# Nanobody substitutions against an NYN domain-containing protein

Target, an NYN domain-containing protein from Actinomycetota: MPRRPARRAATPASQPPDASTQRTVLVDAENVRRSIWPNIPGDELVALSEDWAREHEVDVVVVFEREGETADEWLIREAARFSPYWLVTSDRELRELAGRGAERVIGGGSFARELLKRR

Starting nanobody, numbered sequentially like the target: QVQLQESGGGLVQAGGSLRLSCAASGTTLSRYSAGWYRQAPGKERELVASIGIGGSTDYADSVKGRFTISRDNAKNTVYLQMNSLKPEDTAVYYCAVSRTFYPDRESYAAYWGQGTQVTVSS

Structure prediction before any mutation:
């Protein structure tokens, strides 16, 4: 049985249907939810982000502080693993440290308004 | 149209093993963090194992060393391997997925499975 090197799996799509999407939107959760009055509840932010991501056919990762690690620390360390990625935050330091590798940087308030106009 | 379907539950003797599966349709599981929760009668639902979007895993102290969460992206499925089962592990087990990097809170879950019963006798 012959082998052809460099052949990508030509098998029909038994793969998950969205394996081809590469763009990820990384969301600084506290920055976004506090950017608008009244503040967006955390669970609502996550639900709206899911709806938005499905509508726009992108991935979204909503980053909250976890015990022992702030969202900023996580984003600074991990964002490059998601390239190409967009970063959502208005925090100046985070835009400088995690945003340099981003394809786009979106302000927290702009993103919050985008999410809420769909309601 | 996103659905999560658990399977692999059942009755097992103490000390035995089971592997739970959570297969997704209508979405790609690699785009979410995932968690296995369990709820025994009269108790609150608790997170027992989680796998983050980047593959990092975490476990409740009560199952650490006995349970292993894993994900097979080609099969769009999350697994919970449960070894050395105890009567205290008896519960309905649910899978859930979230857009947060870790499934920290069940209220952040975007989708839930229907649950699968695990009963450990002895």
């Amino acid at each position: 049985m012959p082998r052809r090197p460099a052949r990508r799996a030509a098998t029909p799509a038994s793969q998950p249907p969205d394996a081809s999407t590469q763009r990820t939107v990384l969301v600084d959760a506290e920055n976004v939810r506090r950017s608008i009055w009244p503040n967006i509840p955390g669970d609502e932010l996550v639900a709206l982000s899911e709806d938005w991501a499905r509508e726009h056919e992108v991935d979204v990762v909503v980053v909250f502080e976890r015990e022992g690690e702030t969202a900023d620390e996580w984003l600074i360390r991990e964002a490059a693993r998601f390239s190409p990625y967009w970063l959502v935050t208005s925090d100046r330091e985070l835009r400088e440290l995690a945003g340099r590798g981003a394809e786009r940087v979106i302000g927290g308030g702009s993103f919050a308004r985008e999410l809420l106009k769909r309601r | 149209q996103v659905q999560l379907q658990e399977s692999g539950g059942g009755l097992v003797q103490a000390g035995g093993s089971l592997r739970l599966s959570c297969a997704a349709s209508g979405t790609t599981l690699s785009r979410y963090s995932a968690g296995w929760y369990r709820q025994a009668p009269g108790k609150e639902r608790e997170l027992v194992a989680s796998i983050g979007i980047g593959g990092s895993t975490d476990y409740a102290d009560s199952v650490k060393g006995r349970f292993t969460i894993s994900r097979d992206n080609a099969k769009n499925t999350v697994y919970l391997q449960m070894n050395s089962l105890k009567p205290e592990d008896t519960a309905v087990y649910y899978c859930a997925v979230s857009r947060t990097f870790y499934p920290d809170r069940e209220s952040y879950a975007a989708y839930w499975g229907q649950g699968t019963q695990v009963t450990v006798s002895s």

All structures and binding outcomes here are predictions, with no affinity measurements behind them.

## Round 1: T28→H/R31→K/T100→L

In the binder's CDR1, T28 grazes target A19 and R31 forms a salt bridge with target D59. In CDR3, T100 rests against target V46 and F64.

Predicted binding is greatly reduced, and the starting sequence remains the parent. The variant has no reliable placement on the target, and the loss cannot be assigned to one substitution.

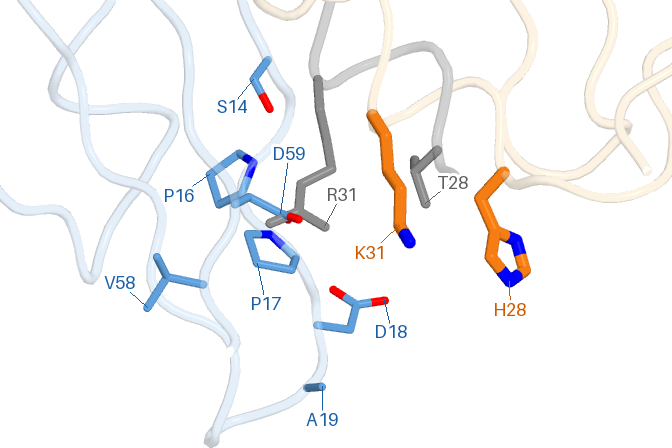
R31→K and T28→H near target D18, A19 and D59, with old side chains gray, new ones orange and target residues blue. Each close-up shows one of several predicted models, with close polar atoms joined by dashes; only those that persist from model to model count as bonds in the text.

## Round 2: R31→H/R99→Y/A110→K

Binder R31 pairs with target D59. In CDR3, A110 brushes target E50, while R99 bridges to E50 and D59, lies against V60 and shares backbone hydrogen bonding with V62.

Computed binding goes down sharply, so the set is dropped. No dependable complex emerges. Removing arginines from these acidic partners is a plausible cause, though none of the changes is tested alone.

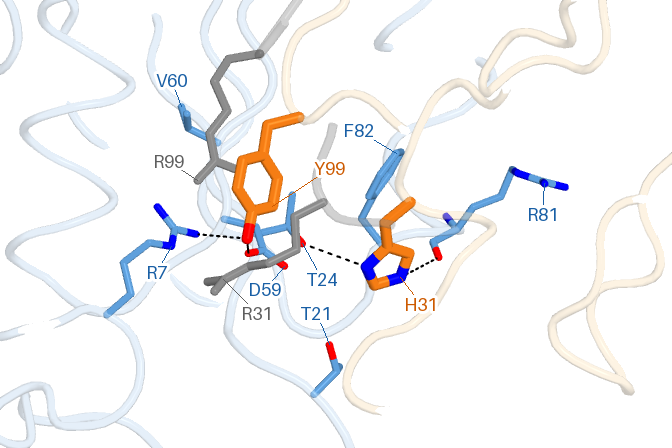
R99→Y and R31→H with target T24, D59, V60 and F82.

## Round 3: D104→L

D104, in the binder's CDR3, makes a salt bridge with target R66.

Predicted binding is much weaker, and the parent sequence stays. Leucine settles against target F64, but the binder shifts and its Y32 and Y111 stop packing against target E50. In this background, the new hydrophobic contact apparently fails to offset the losses.

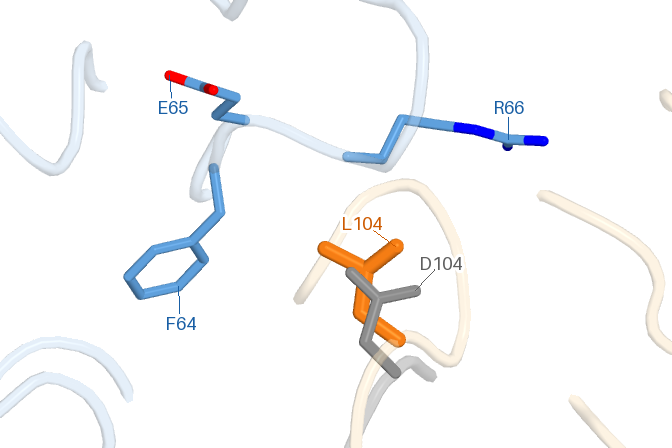
D104→L beside target F64, E65 and R66.

## Round 4: S107→T

Binder S107, in CDR3, only skims target D43.

Computed binding falls steeply and serine is retained. The variant finds no convincing position on the target, which so marginal a contact does not explain.

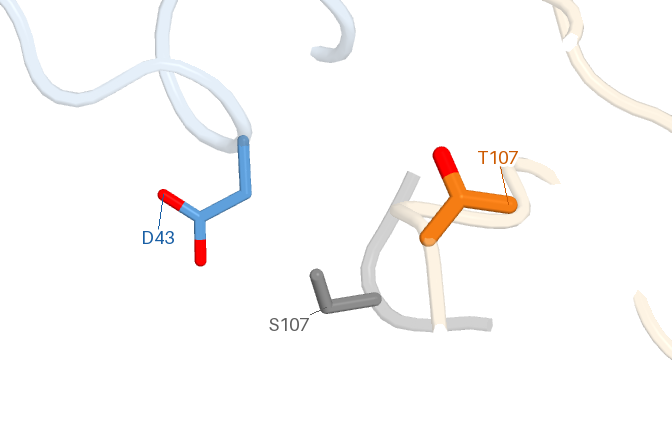
S107→T near target D43, with the variant overlaid on the parent's pose.

## Round 5: F101→Y

In CDR3, binder F101 sits against target V61, W74 and F82, and its backbone hydrogen-bonds to the strand at V62.

Predicted binding is improved, and this variant becomes the parent sequence. Tyrosine keeps the backbone pairing and the W74 contact. The binder moves, giving up this residue's packing on V61 and F82 and the salt bridge from its D58 to target R66. The contacts offer no clear reason for the gain.

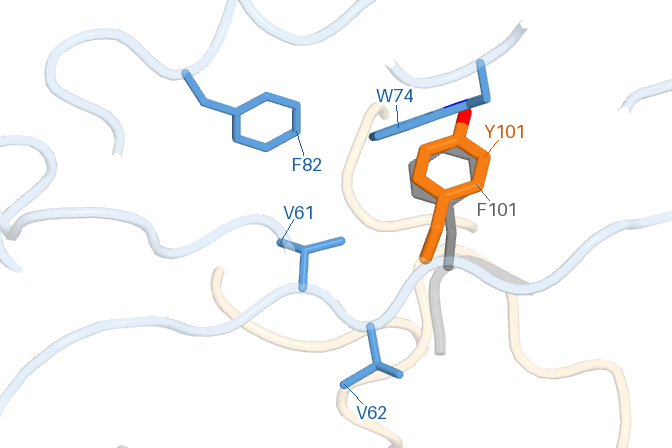
F101→Y among target V61, V62, W74 and F82.

## Round 6: T28→N/S98→T/Y108→I

Binder T28 lightly touches target D18, and S98 in CDR3 grazes target V46. Y108, also in CDR3, covers target G42, D43, V46 and F64.

The set is discarded because predicted binding is far weaker. No trustworthy arrangement is found. Isoleucine may be unable to cover the surface that the ring does, but the other substitutions could also contribute.

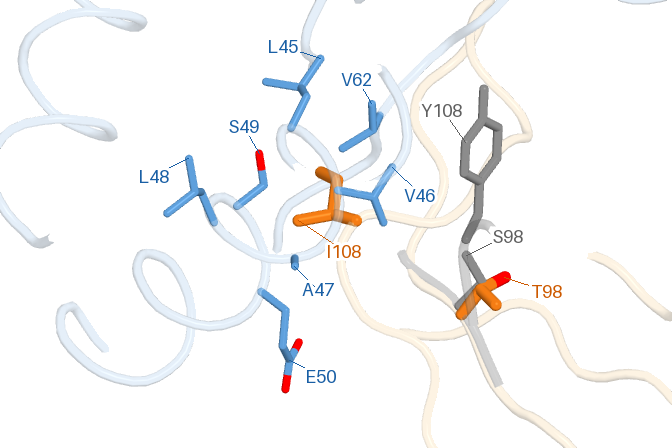
Y108→I and S98→T near target V46, A47, E50 and V62, overlaid on the parent's pose.

## Round 7: Y111→W

Binder Y111, late in CDR3, lies against target E50 and hydrogen-bonds to it.

Computed binding drops heavily, leaving the parent sequence in place. Tryptophan makes no lasting target contact. As the binder shifts, its Y32 switches hydrogen-bond partner from target E50 to D59, and its G26 backbone releases target R54. A larger ring seems unable to replace the tyrosine and its hydroxyl.

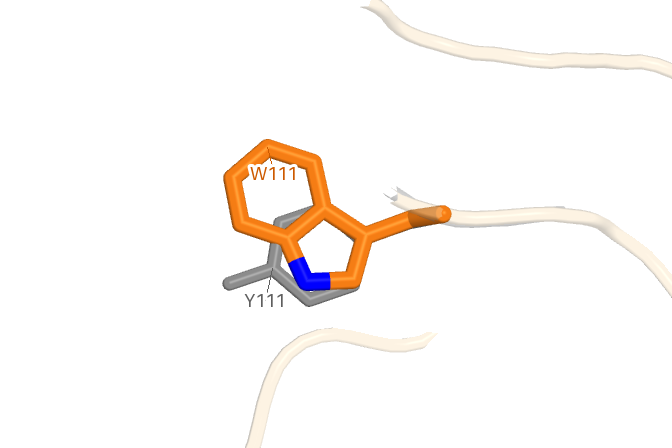
Y111→W with the old binder overlaid on the new pose and no target residue near enough to draw.

## Round 8: Y111→V

Valine replaces the same binder tyrosine, which packs and hydrogen-bonds at target E50.

Predicted binding is strongly reduced, so tyrosine stays. Valine has no stable contact, and in the shifted complex binder Y32 and R99 lose their polar links to E50, as does G26 to target R54. Y111 may help hold its neighbors in position.

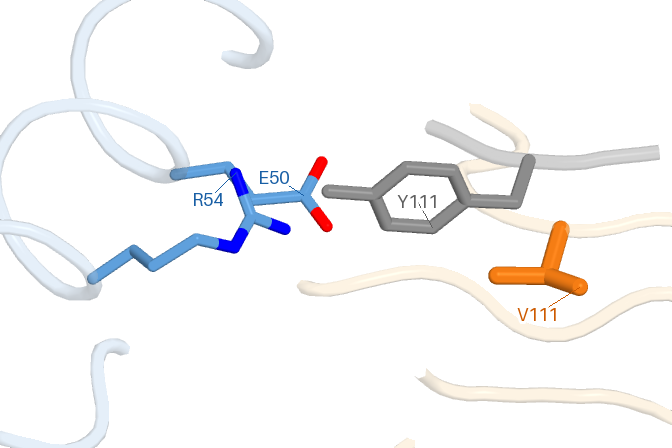
Y111→V with target E50 and R54.

## Round 9: G55→F/Y101→S/D104→L

Binder G55, in CDR2, has no regular target partner. Y101 pairs with the backbone of target V62 and touches W74, while D104 bridges to target R66.

Computed binding goes up, and all three substitutions enter the parent sequence. F55 makes no consistent contact. S101 keeps the V62 pairing, touches target V63 and W74, and hydrogen-bonds to the F64 backbone. L104 lies against target F64 and R66.

The binder repositions, with its Y102 gaining hydrogen bonds to target R66 and E69, while its Y32 and R99 lose polar links to E50. A smaller residue at 101 may let the loop fit differently along the strand, but no single change can take the credit. Given round 3, the effect of D104→L appears to depend on its surroundings.

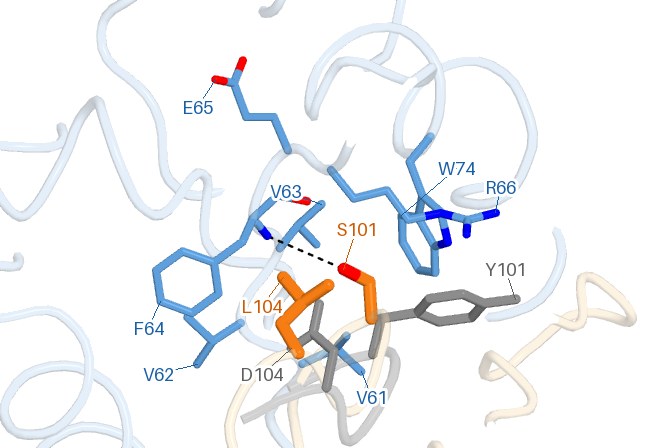
Y101→S and D104→L along target V61 to R66 and W74.

## Round 10: G54→Q

In CDR2, binder G54 is in faint contact with target E78 and R81.

Predicted binding is essentially unchanged, and glycine is kept. Glutamine reaches target E78, R81 and F82, and binder Y111 regains its hydrogen bond to E50. However, the shifted binder loses hydrogen bonds from R31 to target T24 and from S101 to target F64, so the effects may cancel.

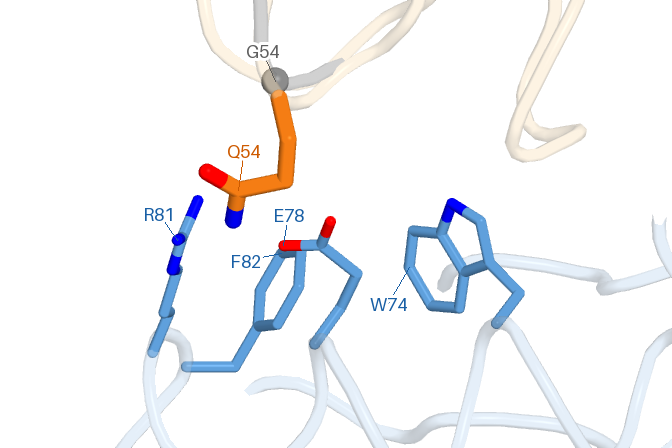
G54→Q near target W74, E78, R81 and F82, with the old binder overlaid on the new pose.

## Round 11: A110→L

Binder A110 only just reaches target E50.

Predicted binding is stronger, and leucine is carried forward. It packs against V46, A47 and E50 on the target helix. With a shift in position, binder Y32 recovers its hydrogen bond to E50 and R99 its salt bridge, although a few contacts lapse, including binder T100 with V46. The longer nonpolar side chain probably covers helix surface that alanine leaves open.

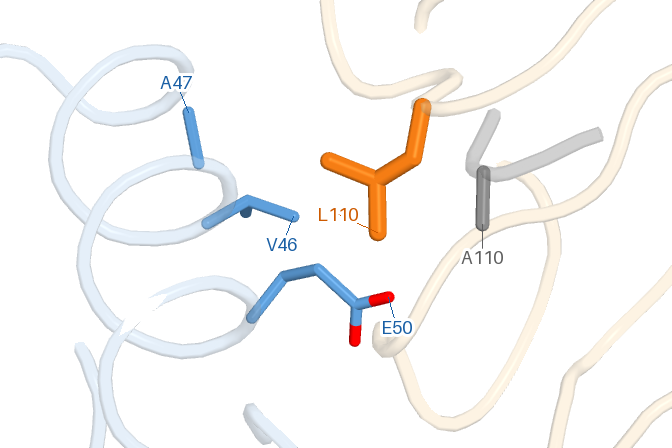
A110→L with target V46, A47 and E50.

## Round 12: G26→K

Binder G26, in CDR1, now sits at the fringe of target R54.

Computed binding holds about level, and the substitution is not adopted. Lysine finds no steady partner, which likely explains the neutral result. Binder R31 picks up a hydrogen bond to target S20 without evident benefit.

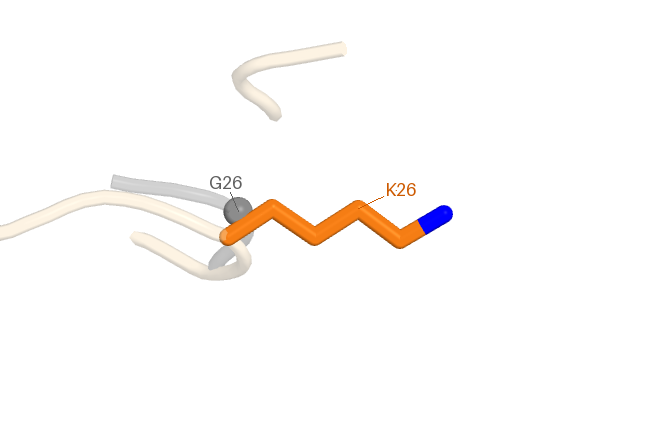
G26→K with the old binder overlaid on the new pose and no target residue within drawing range.

## Round 13: Y111→N

In the current parent sequence, binder Y111 still rests on target E50 and hydrogen-bonds to it.

Predicted binding is reduced by a wide margin, and the parent stands. Asparagine does not engage the target, binder Y32 lets go of E50, and L110 leaves target V46. Together with tryptophan and valine, this suggests that the site needs tyrosine's combination of shape, reach and hydroxyl.

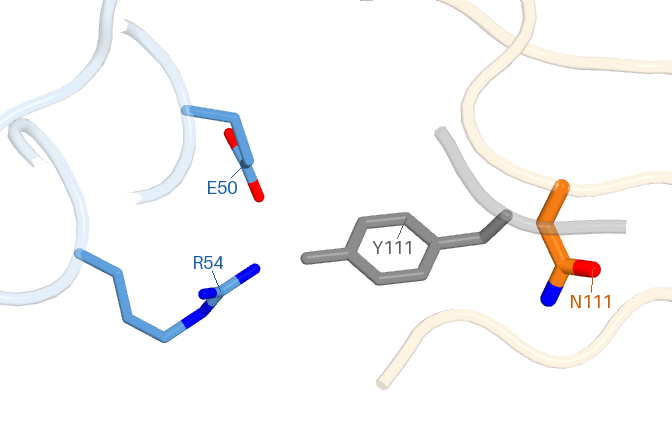
Y111→N with target E50 and R54.

## Round 14: R31→N

Binder R31 lies against target D59 and forms a salt bridge with it.

There is no appreciable change in computed binding, so arginine remains. Asparagine keeps the packing and hydrogen-bonds to D59, suggesting that a neutral donor suffices here.

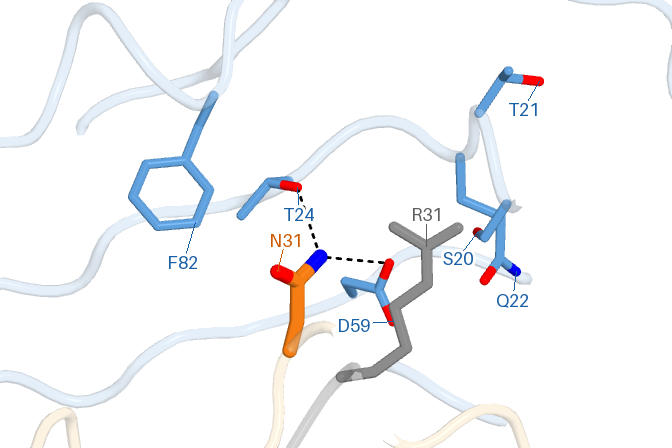
R31→N near target S20, T24, D59 and F82.

## Round 15: T27→E

Binder T27, in CDR1, makes glancing contact with target R54.

Predicted binding stays about the same, and the parent sequence is kept. Glutamate forms a salt bridge with R54, and binder Y32 also hydrogen-bonds to it. Meanwhile binder R31 trades its D59 salt bridge for contacts with target T24 and F82, and Y32 stops packing on E50. The rearrangement seems to bring no net gain.

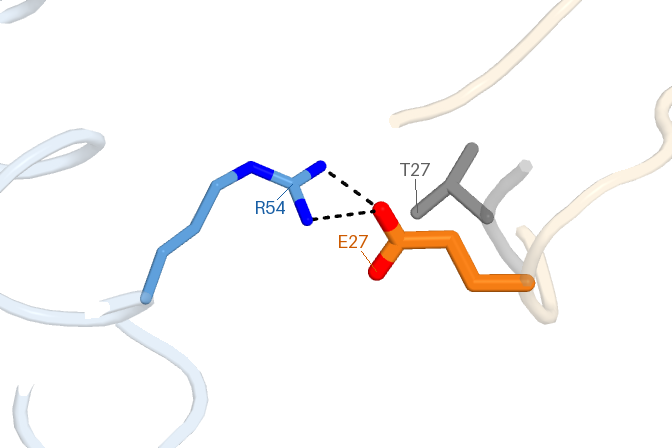
T27→E beside target R54.

## Round 16: D58→E

In CDR2, binder D58 is only loosely in touch with target R66.

Computed binding is effectively unchanged, and aspartate stays. The longer glutamate bridges to R66, and binder L104 also packs against that arginine. Competition from water may limit the value of this ion pair.

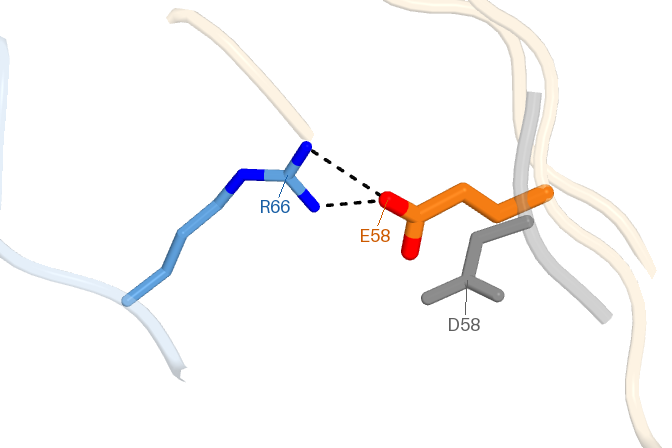
D58→E beside target R66.

## Final sequence and target preferences

The best design carries G55→F/F101→S/D104→L/A110→L. Its predicted binding is much stronger than that of the starting nanobody, and its interface is modelled with confidence.

Final nanobody: QVQLQESGGGLVQAGGSLRLSCAASGTTLSRYSAGWYRQAPGKERELVASIGIGFSTDYADSVKGRFTISRDNAKNTVYLQMNSLKPEDTAVYYCAVSRTSYPLRESYALYWGQGTQVTVSS

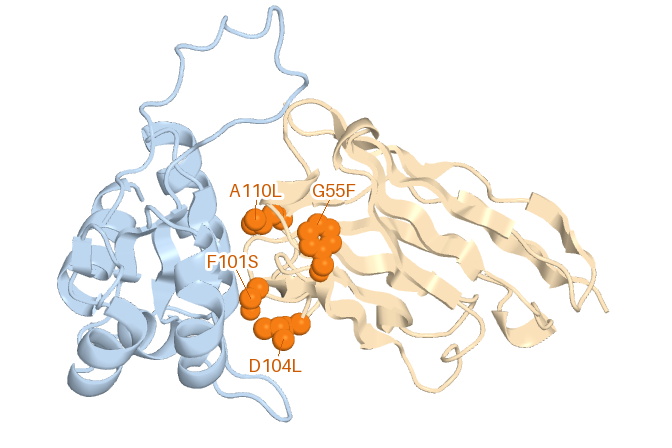
The final complex, with the target pale blue, the binder pale orange and side chains that differ from the start as orange spheres.

The predictions favor a CDR3 that pairs with the target strand at V62 through the backbone of binder position 101, where a large ring is not required. They also favor surrounding target E50 with binder Y32, Y111 and R99, whose positive charge serves target D59 as well. Binder position 31 accepts either arginine or asparagine against D59.

Nonpolar coverage completes the modelled interface. Leucine at binder position 110 suits target V46 and A47, with Y108 covering the adjacent helix surface. Binder T100, L104 and Y108 meet target F64, I53 meets target V61 and F82, and Y102 meets target R66 and W74.

The predictions argue against replacing Y111, introducing S107→T, or making D104→L alone in the starting sequence. They suggest caution at R99, T100 and Y108, which are changed only within sets that fare poorly. Added salt bridges to target R54 or R66, and longer side chains at binder positions 26 and 54, bring no clear predicted benefit.